Substitutions in a nanobody directed at Cgi121

A glutamate projects from a helix of Cgi121, a subunit of the EKC/KEOPS complex of Schizosaccharomyces pombe. In the starting model, an arginine, a serine and a tyrosine of a 124-residue nanobody converged on it. Every structure and binding verdict here came from computation, not experiment.

Target sequence: MILPLFPETQVHVFVYENVSNCAAIHEQLISQNPIYDYAFLDAATILYKKQVYSAIIRALEDRRDEQMKTKTIHSEVILSLSPKTEISSAFRQFSMTKKSKNIVVVKIDSKLTEEEEFERLDKLVEGNRVEFSDEELQKLIDFKVLKKNYKLDPSTLENPLASILSSIALRGYS

Starting binder: QVQLVESGGGLVQAGGSLRLSCAASGRTFSSYAMAWFRRAPGKEREFVAAISWRGGSTFYTDSVKGRFTISRDHAKNTVSLQMNSLRPEDTAVYYCAAEPGYSLWDTASEYDYWGQGTRVTVSA

A model of the two together, with the target as the first chain:
Amino acid sequence: MILPLFPETQVHVFVYENVSNCAAIHEQLISQNPIYDYAFLDAATILYKKQVYSAIIRALEDRRDEQMKTKTIHSEVILSLSPKTEISSAFRQFSMTKKSKNIVVVKIDSKLTEEEEFERLDKLVEGNRVEFSDEELQKLIDFKVLKKNYKLDPSTLENPLASILSSIALRGYS
Amino acid sequence: QVQLVESGGGLVQAGGSLRLSCAASGRTFSSYAMAWFRRAPGKEREFVAAISWRGGSTFYTDSVKGRFTISRDHAKNTVSLQMNSLRPEDTAVYYCAAEPGYSLWDTASEYDYWGQGTRVTVSA
């Protein structure tokens, strides 16, 4: 995938459904095991590819501008999904948990092709890879969670993408 | 609910300069990425430049780098394209486009809102 603003930064995004080992992955993330250096997101919170790309681009801009609030680019992606600036809230709302069933996994600064990165990730995640697409994400989303995370009301549900992307863009400036 | 209106087009001699402006209306304009596209006679629209909603990130097609500068003014809800060292090949209808969030894409299909266009003619 090509990010025009960051053409030298290789990014891979993977989607897994029916993941059976989220608790084990979560323990490795707490232990800061470097093999697990990815952003692990709960797919129940992600409806659009553009939602993930917007968070990635914002995290990369903040890194470039020396304005990151978290220690790693992957944790910064998780923060960047949130409409609010509070770090612990963003992780509670968007990170994979021990109880997650479907996940979105982001790798930034990859030195590997997509196939090579997938082979590495597939050793860590016990689940079924599906395409990173709006069609697949729509099957995995929890609309109640999405509405709560972005404070969507009936008037915004007709075009939730614009409201979500605006929330990501305006964090810290509204 | 974003409306875009371009202005500043006209006839200019090669080597000259021109400044395009795009006025935007709507309460959410400040959260939108903005872009300029152009369409030369008989050709498809092509990407020219984009700017993030904060104005901190800009992106240009290779043929205009160093000659064109995109900028935005949040107080006036405008985006501008300063075009220097103009060439006959820059002759086109220039369109302002908008997309919510951080979508700094060079593909027209990613942009939801479009202006009507302003014509730029660069004479030899």

Numbering is sequential along each chain, and residues belong to the binder unless marked as the target's. CDR2 faced that glutamate, target E61, CDR1 lay against target S166 and L170, and CDR3 reached the target's nonpolar N-terminus. Each design was compared with the best so far, called the reference.

Design 1. S30K and S31G replaced CDR1 serines: S30 grazed target L170, while S31 packed there and hydrogen-bonded to target S166. With these substitutions, predicted affinity stayed about where it was, and neither was kept. K30 rested on target L170, perhaps offsetting the hydrogen bond that glycine gave up.

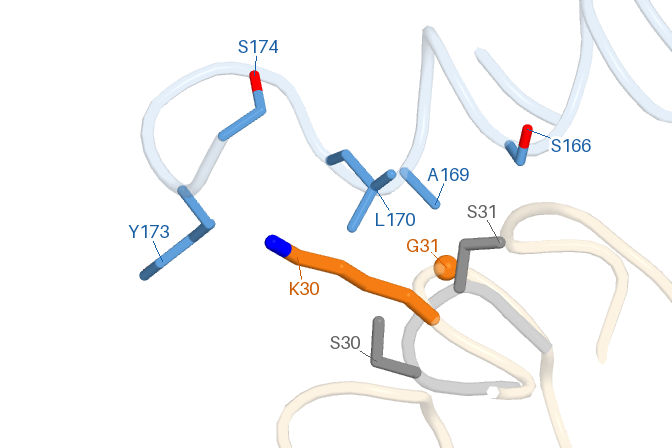
S30K and S31G near target S166, A169 and L170, with old side chains gray, new ones orange and target residues blue. In every panel, a dashed line is a polar contact in that particular model; the text goes by what most predictions agree on, which may be fewer bonds.

Design 2. G56S changed a glycine whose backbone bonded to target R64, and W105F shrank a ring lying on target M1, L3, P4 and Y53. Once they were introduced, the modelled binder became neither tighter nor weaker, and the reference stood. The pose was too uncertain to interpret.

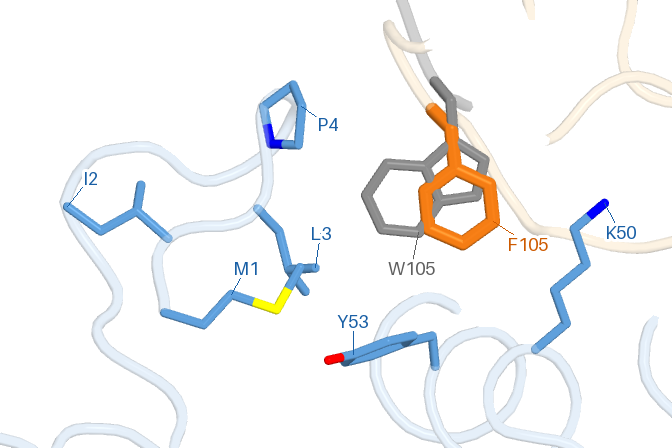
W105F beside target M1, L3, P4 and Y53.

Design 3. T107E put a negative charge at a CDR3 position lacking steady target contact. For this variant, the computed interface probably bound worse, so T107 stayed. No reliable pose emerged to explain why.

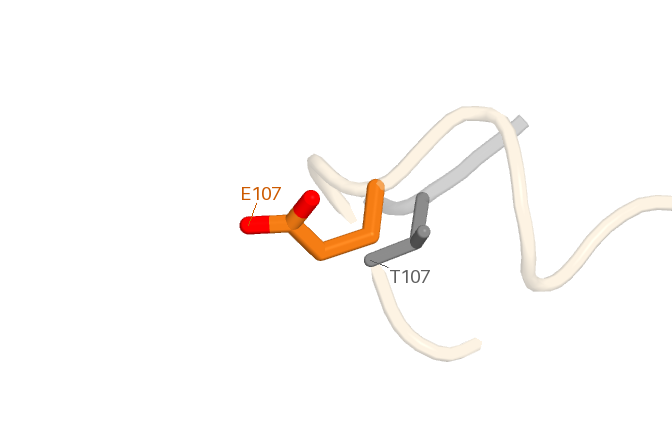
T107E, with no target residue close enough to draw.

Design 4. S30T added a methyl group at the fringe of target L170, and W105F again reduced the ring facing the target's N-terminus. The prediction was a setback, and both were dropped. The binder could not be placed confidently, leaving the cause unresolved.

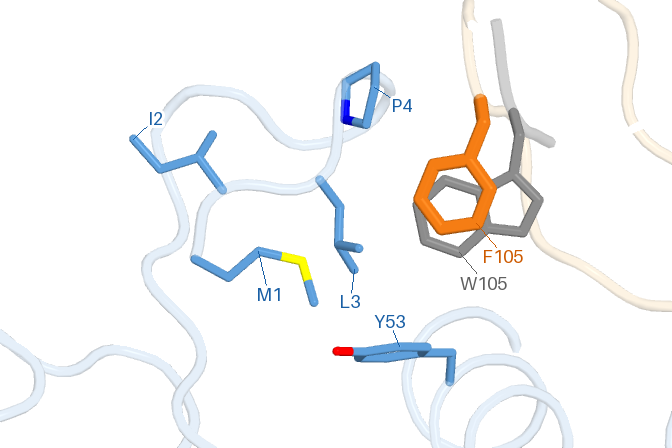
W105F with target M1, I2, L3, P4 and Y53.

Design 5. S30K and S103A replaced serines that brushed target L170 and S54, respectively. In silico, affinity improved, and this became the reference. Neither new residue held a steady contact, but R54 no longer sat near target R58. Less repulsion between these positive charges may have helped.

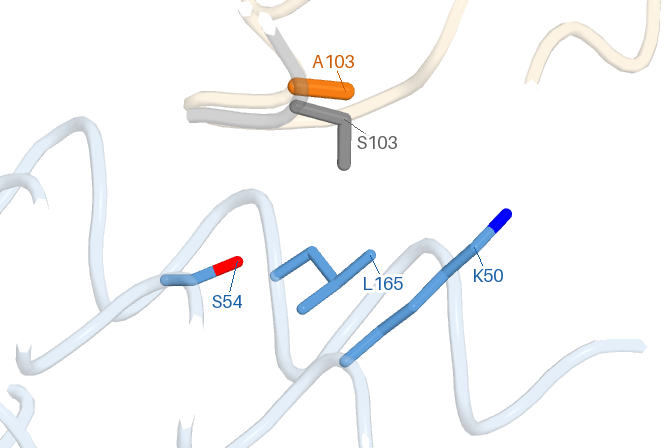
S103A near target K50, S54 and L165.

Design 6. G56S altered a glycine now just touching target R64, and D106N neutralized an aspartate resting on target P4. The variant was predicted to bind better and was carried forward. S56 skimmed target E61 and R64, while N106 stayed against target P4. An amide may suit that nonpolar neighbor better than a charge, although the substitutions were not tested separately.

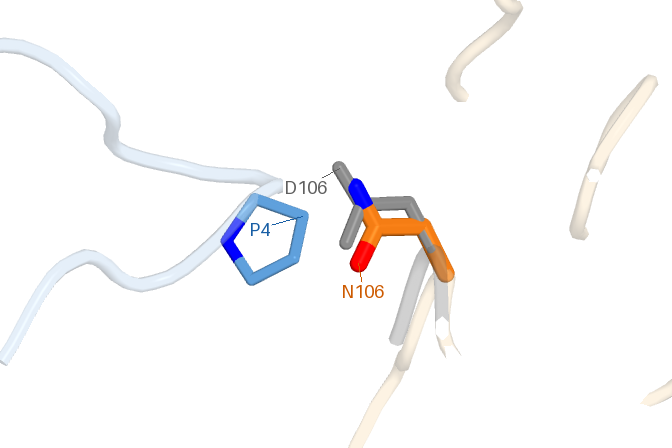
D106N beside target P4.

Design 7. W105Y replaced the tryptophan covering target M1, L3 and Y53. With it, computed affinity fell, and tryptophan was retained. Of those partners, tyrosine kept only target M1, suggesting that a ring tipped with a polar hydroxyl fitted this hydrophobic patch poorly.

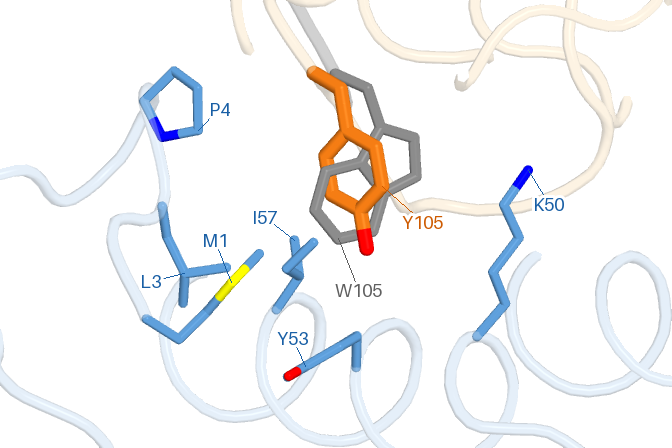
W105Y among target M1, L3, Y53 and I57.

Design 8. S57A removed a hydroxyl bonded to target E61 and R64, and L104I reshaped a side chain lying on target L5. Once both were introduced, the binder was predicted to be far weaker, and the pair was rejected. Both new residues touched target L5, and A57 met target E61 without a hydrogen bond. Losing the serine's bonds may have been costly, even though S52 and R54 gained polar contacts.

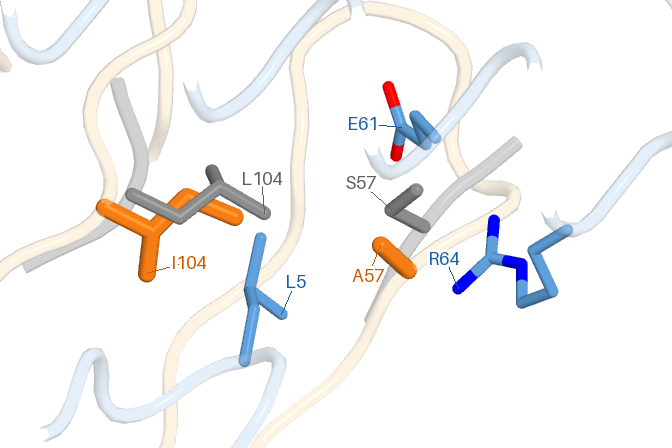
S57A and L104I near target L5, E61 and R64.

Design 9. S31G removed the serine bonded to target S166, and W105F trimmed the ring on target M1, L3 and Y53. For this variant, the modelled interface bound better, making it the reference. F105 preserved those contacts, as a wholly nonpolar ring might, while G31 touched only lightly. Target E61 gained a salt bridge from R54 and a hydrogen bond from S56. Both substitutions had appeared in designs that brought no gain, so context probably mattered.

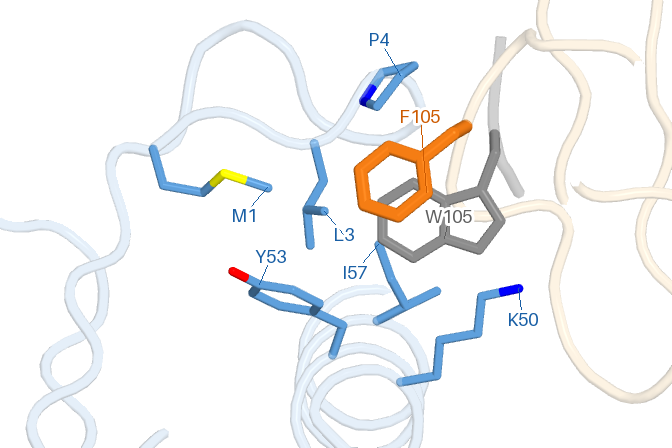
W105F among target M1, L3, Y53 and I57.

Design 10. R54N removed an arginine that paired with target E61 and D62 and bonded to target Y173. G101H and A103Y enlarged small residues near target L165 and L5, respectively. The computed result was a large setback, and all were discarded. No dependable pose was found, so lost salt bridges and crowding under CDR3 were only possible explanations.

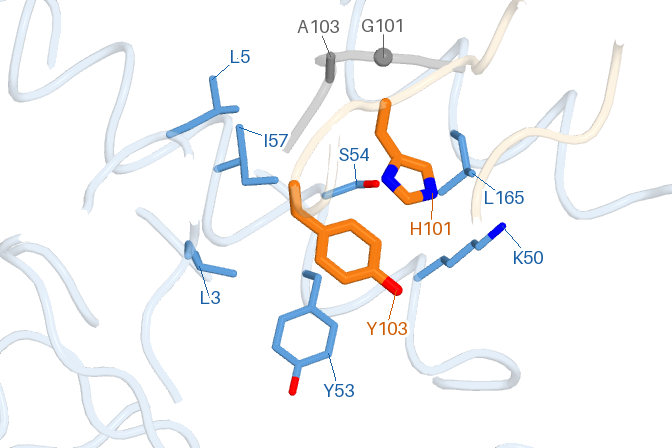
G101H and A103Y near target L5, Y53, S54 and L165, with the old binder laid onto the new pose.

Design 11. A50S and N106D changed residues without steady contacts, and S56G removed a hydroxyl bonded to target E61. In silico, affinity declined sharply, and the reference stood. G56 kept only its backbone bond to target R64, D106 grazed target P4, and S57 left target L5. Undoing design 6 plausibly contributed, but A50S could have too.

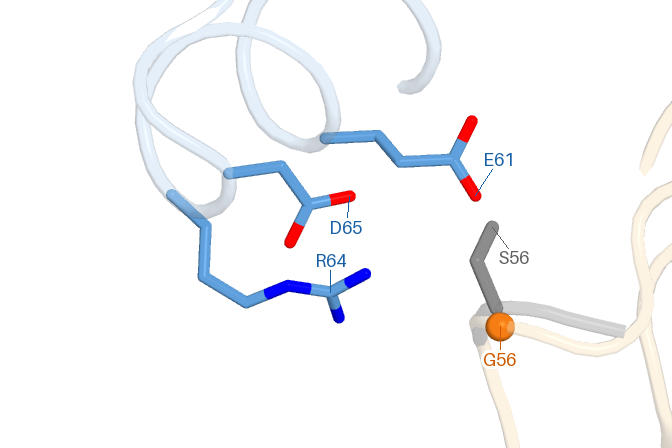
S56G near target E61, R64 and D65.

Design 12. R27F and A50T changed residues with no lasting contact, Y32F one that brushed target A162, and L104I a leucine now resting on target K50 and Y53. The variant was expected to bind slightly better and was adopted. I104 also reached target I57, T50 skimmed target L5, and W53 bonded to the backbone of target A169, while F105 lost target L3. Position 104 had changed neighbors since design 8, perhaps accommodating isoleucine's branching.

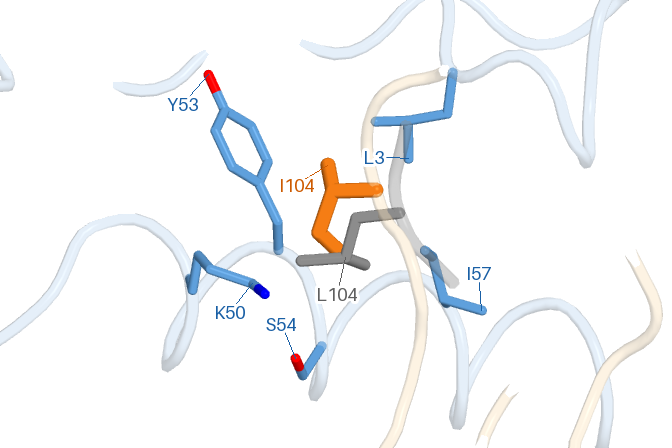
L104I among target K50, Y53 and I57.

Design 13. S57A again removed the hydroxyl bonded to target E61 and R64, now alongside T58I at the edge of target L5. With this pair, predicted affinity rose, and both were kept. A57 lay against target L5 and E61, bonding to the latter through its backbone, while I58 made only glancing contact. R54 gained a bond to the backbone of target E61, and S56 one to target D65, although W53 lost target A169 and Y173. Unlike in design 8, the rearranged CDR2 network apparently more than replaced the serine's bonds.

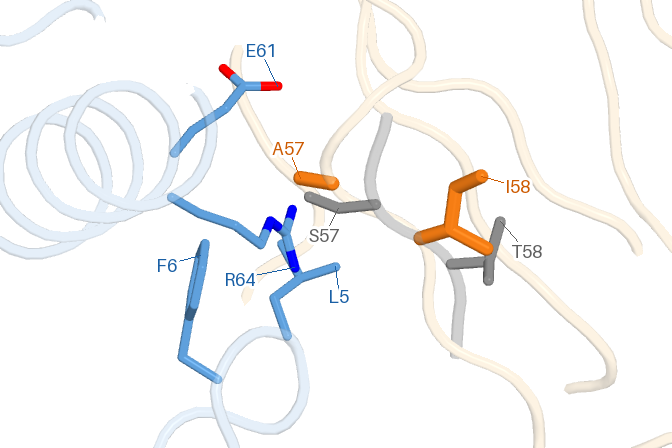
S57A and T58I near target L5, E61 and R64.

Design 14. F27R restored arginine at a position without steady contact, and E99V replaced a glutamate that by now scarcely reached target K50. Once they were introduced, the modelled binder became slightly tighter, and both were retained. Neither new residue engaged the target steadily, so the contacts did not explain the gain.

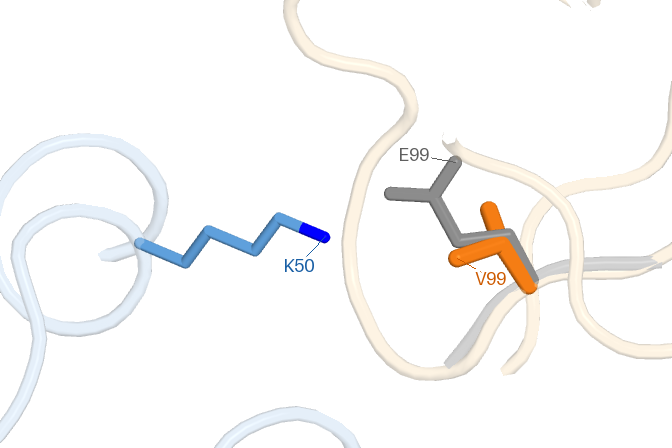
E99V near target K50.

Design 14 was the best overall and was predicted to bind far better than the start. It carried S30K, S31G, Y32F, A50T, G56S, S57A, T58I, E99V, S103A, L104I, W105F and D106N.

Final binder: QVQLVESGGGLVQAGGSLRLSCAASGRTFKGFAMAWFRRAPGKEREFVATISWRGSAIFYTDSVKGRFTISRDHAKNTVSLQMNSLRPEDTAVYYCAAVPGYAIFNTASEYDYWGQGTRVTVSA

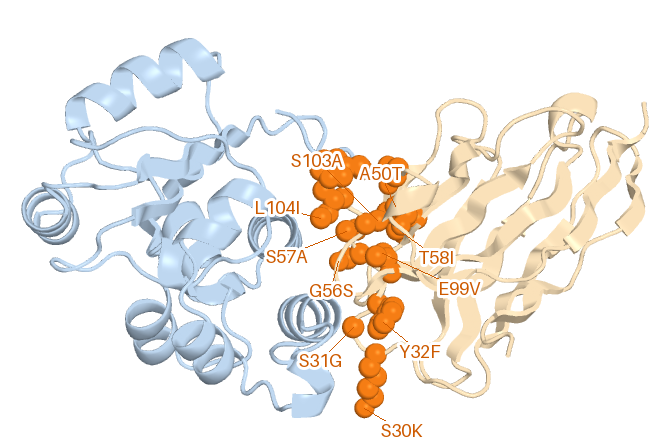
The final complex, with the target pale blue, the binder pale orange and side chains that differ from the start as orange spheres.

The predictions favored a polar network around target E61, D62 and D65: arginine at binder position 54, serines at 52 and 56, and a small residue at 57, where alanine's value depended on context. Y102, never varied, lay along the same helix and bonded to target E61. Around this center they favored nonpolar packing, with I104 and F105 against target Y53 and its neighbors, F59 on target P4, P100 on target A162, and W53 and the aliphatic stem of K30 on target L170. They disfavored tyrosine at binder position 105 and probably glutamate at 107, as well as combinations that removed R54 while enlarging 101 and 103, or that removed the hydroxyl at 56 while restoring the charge at 106.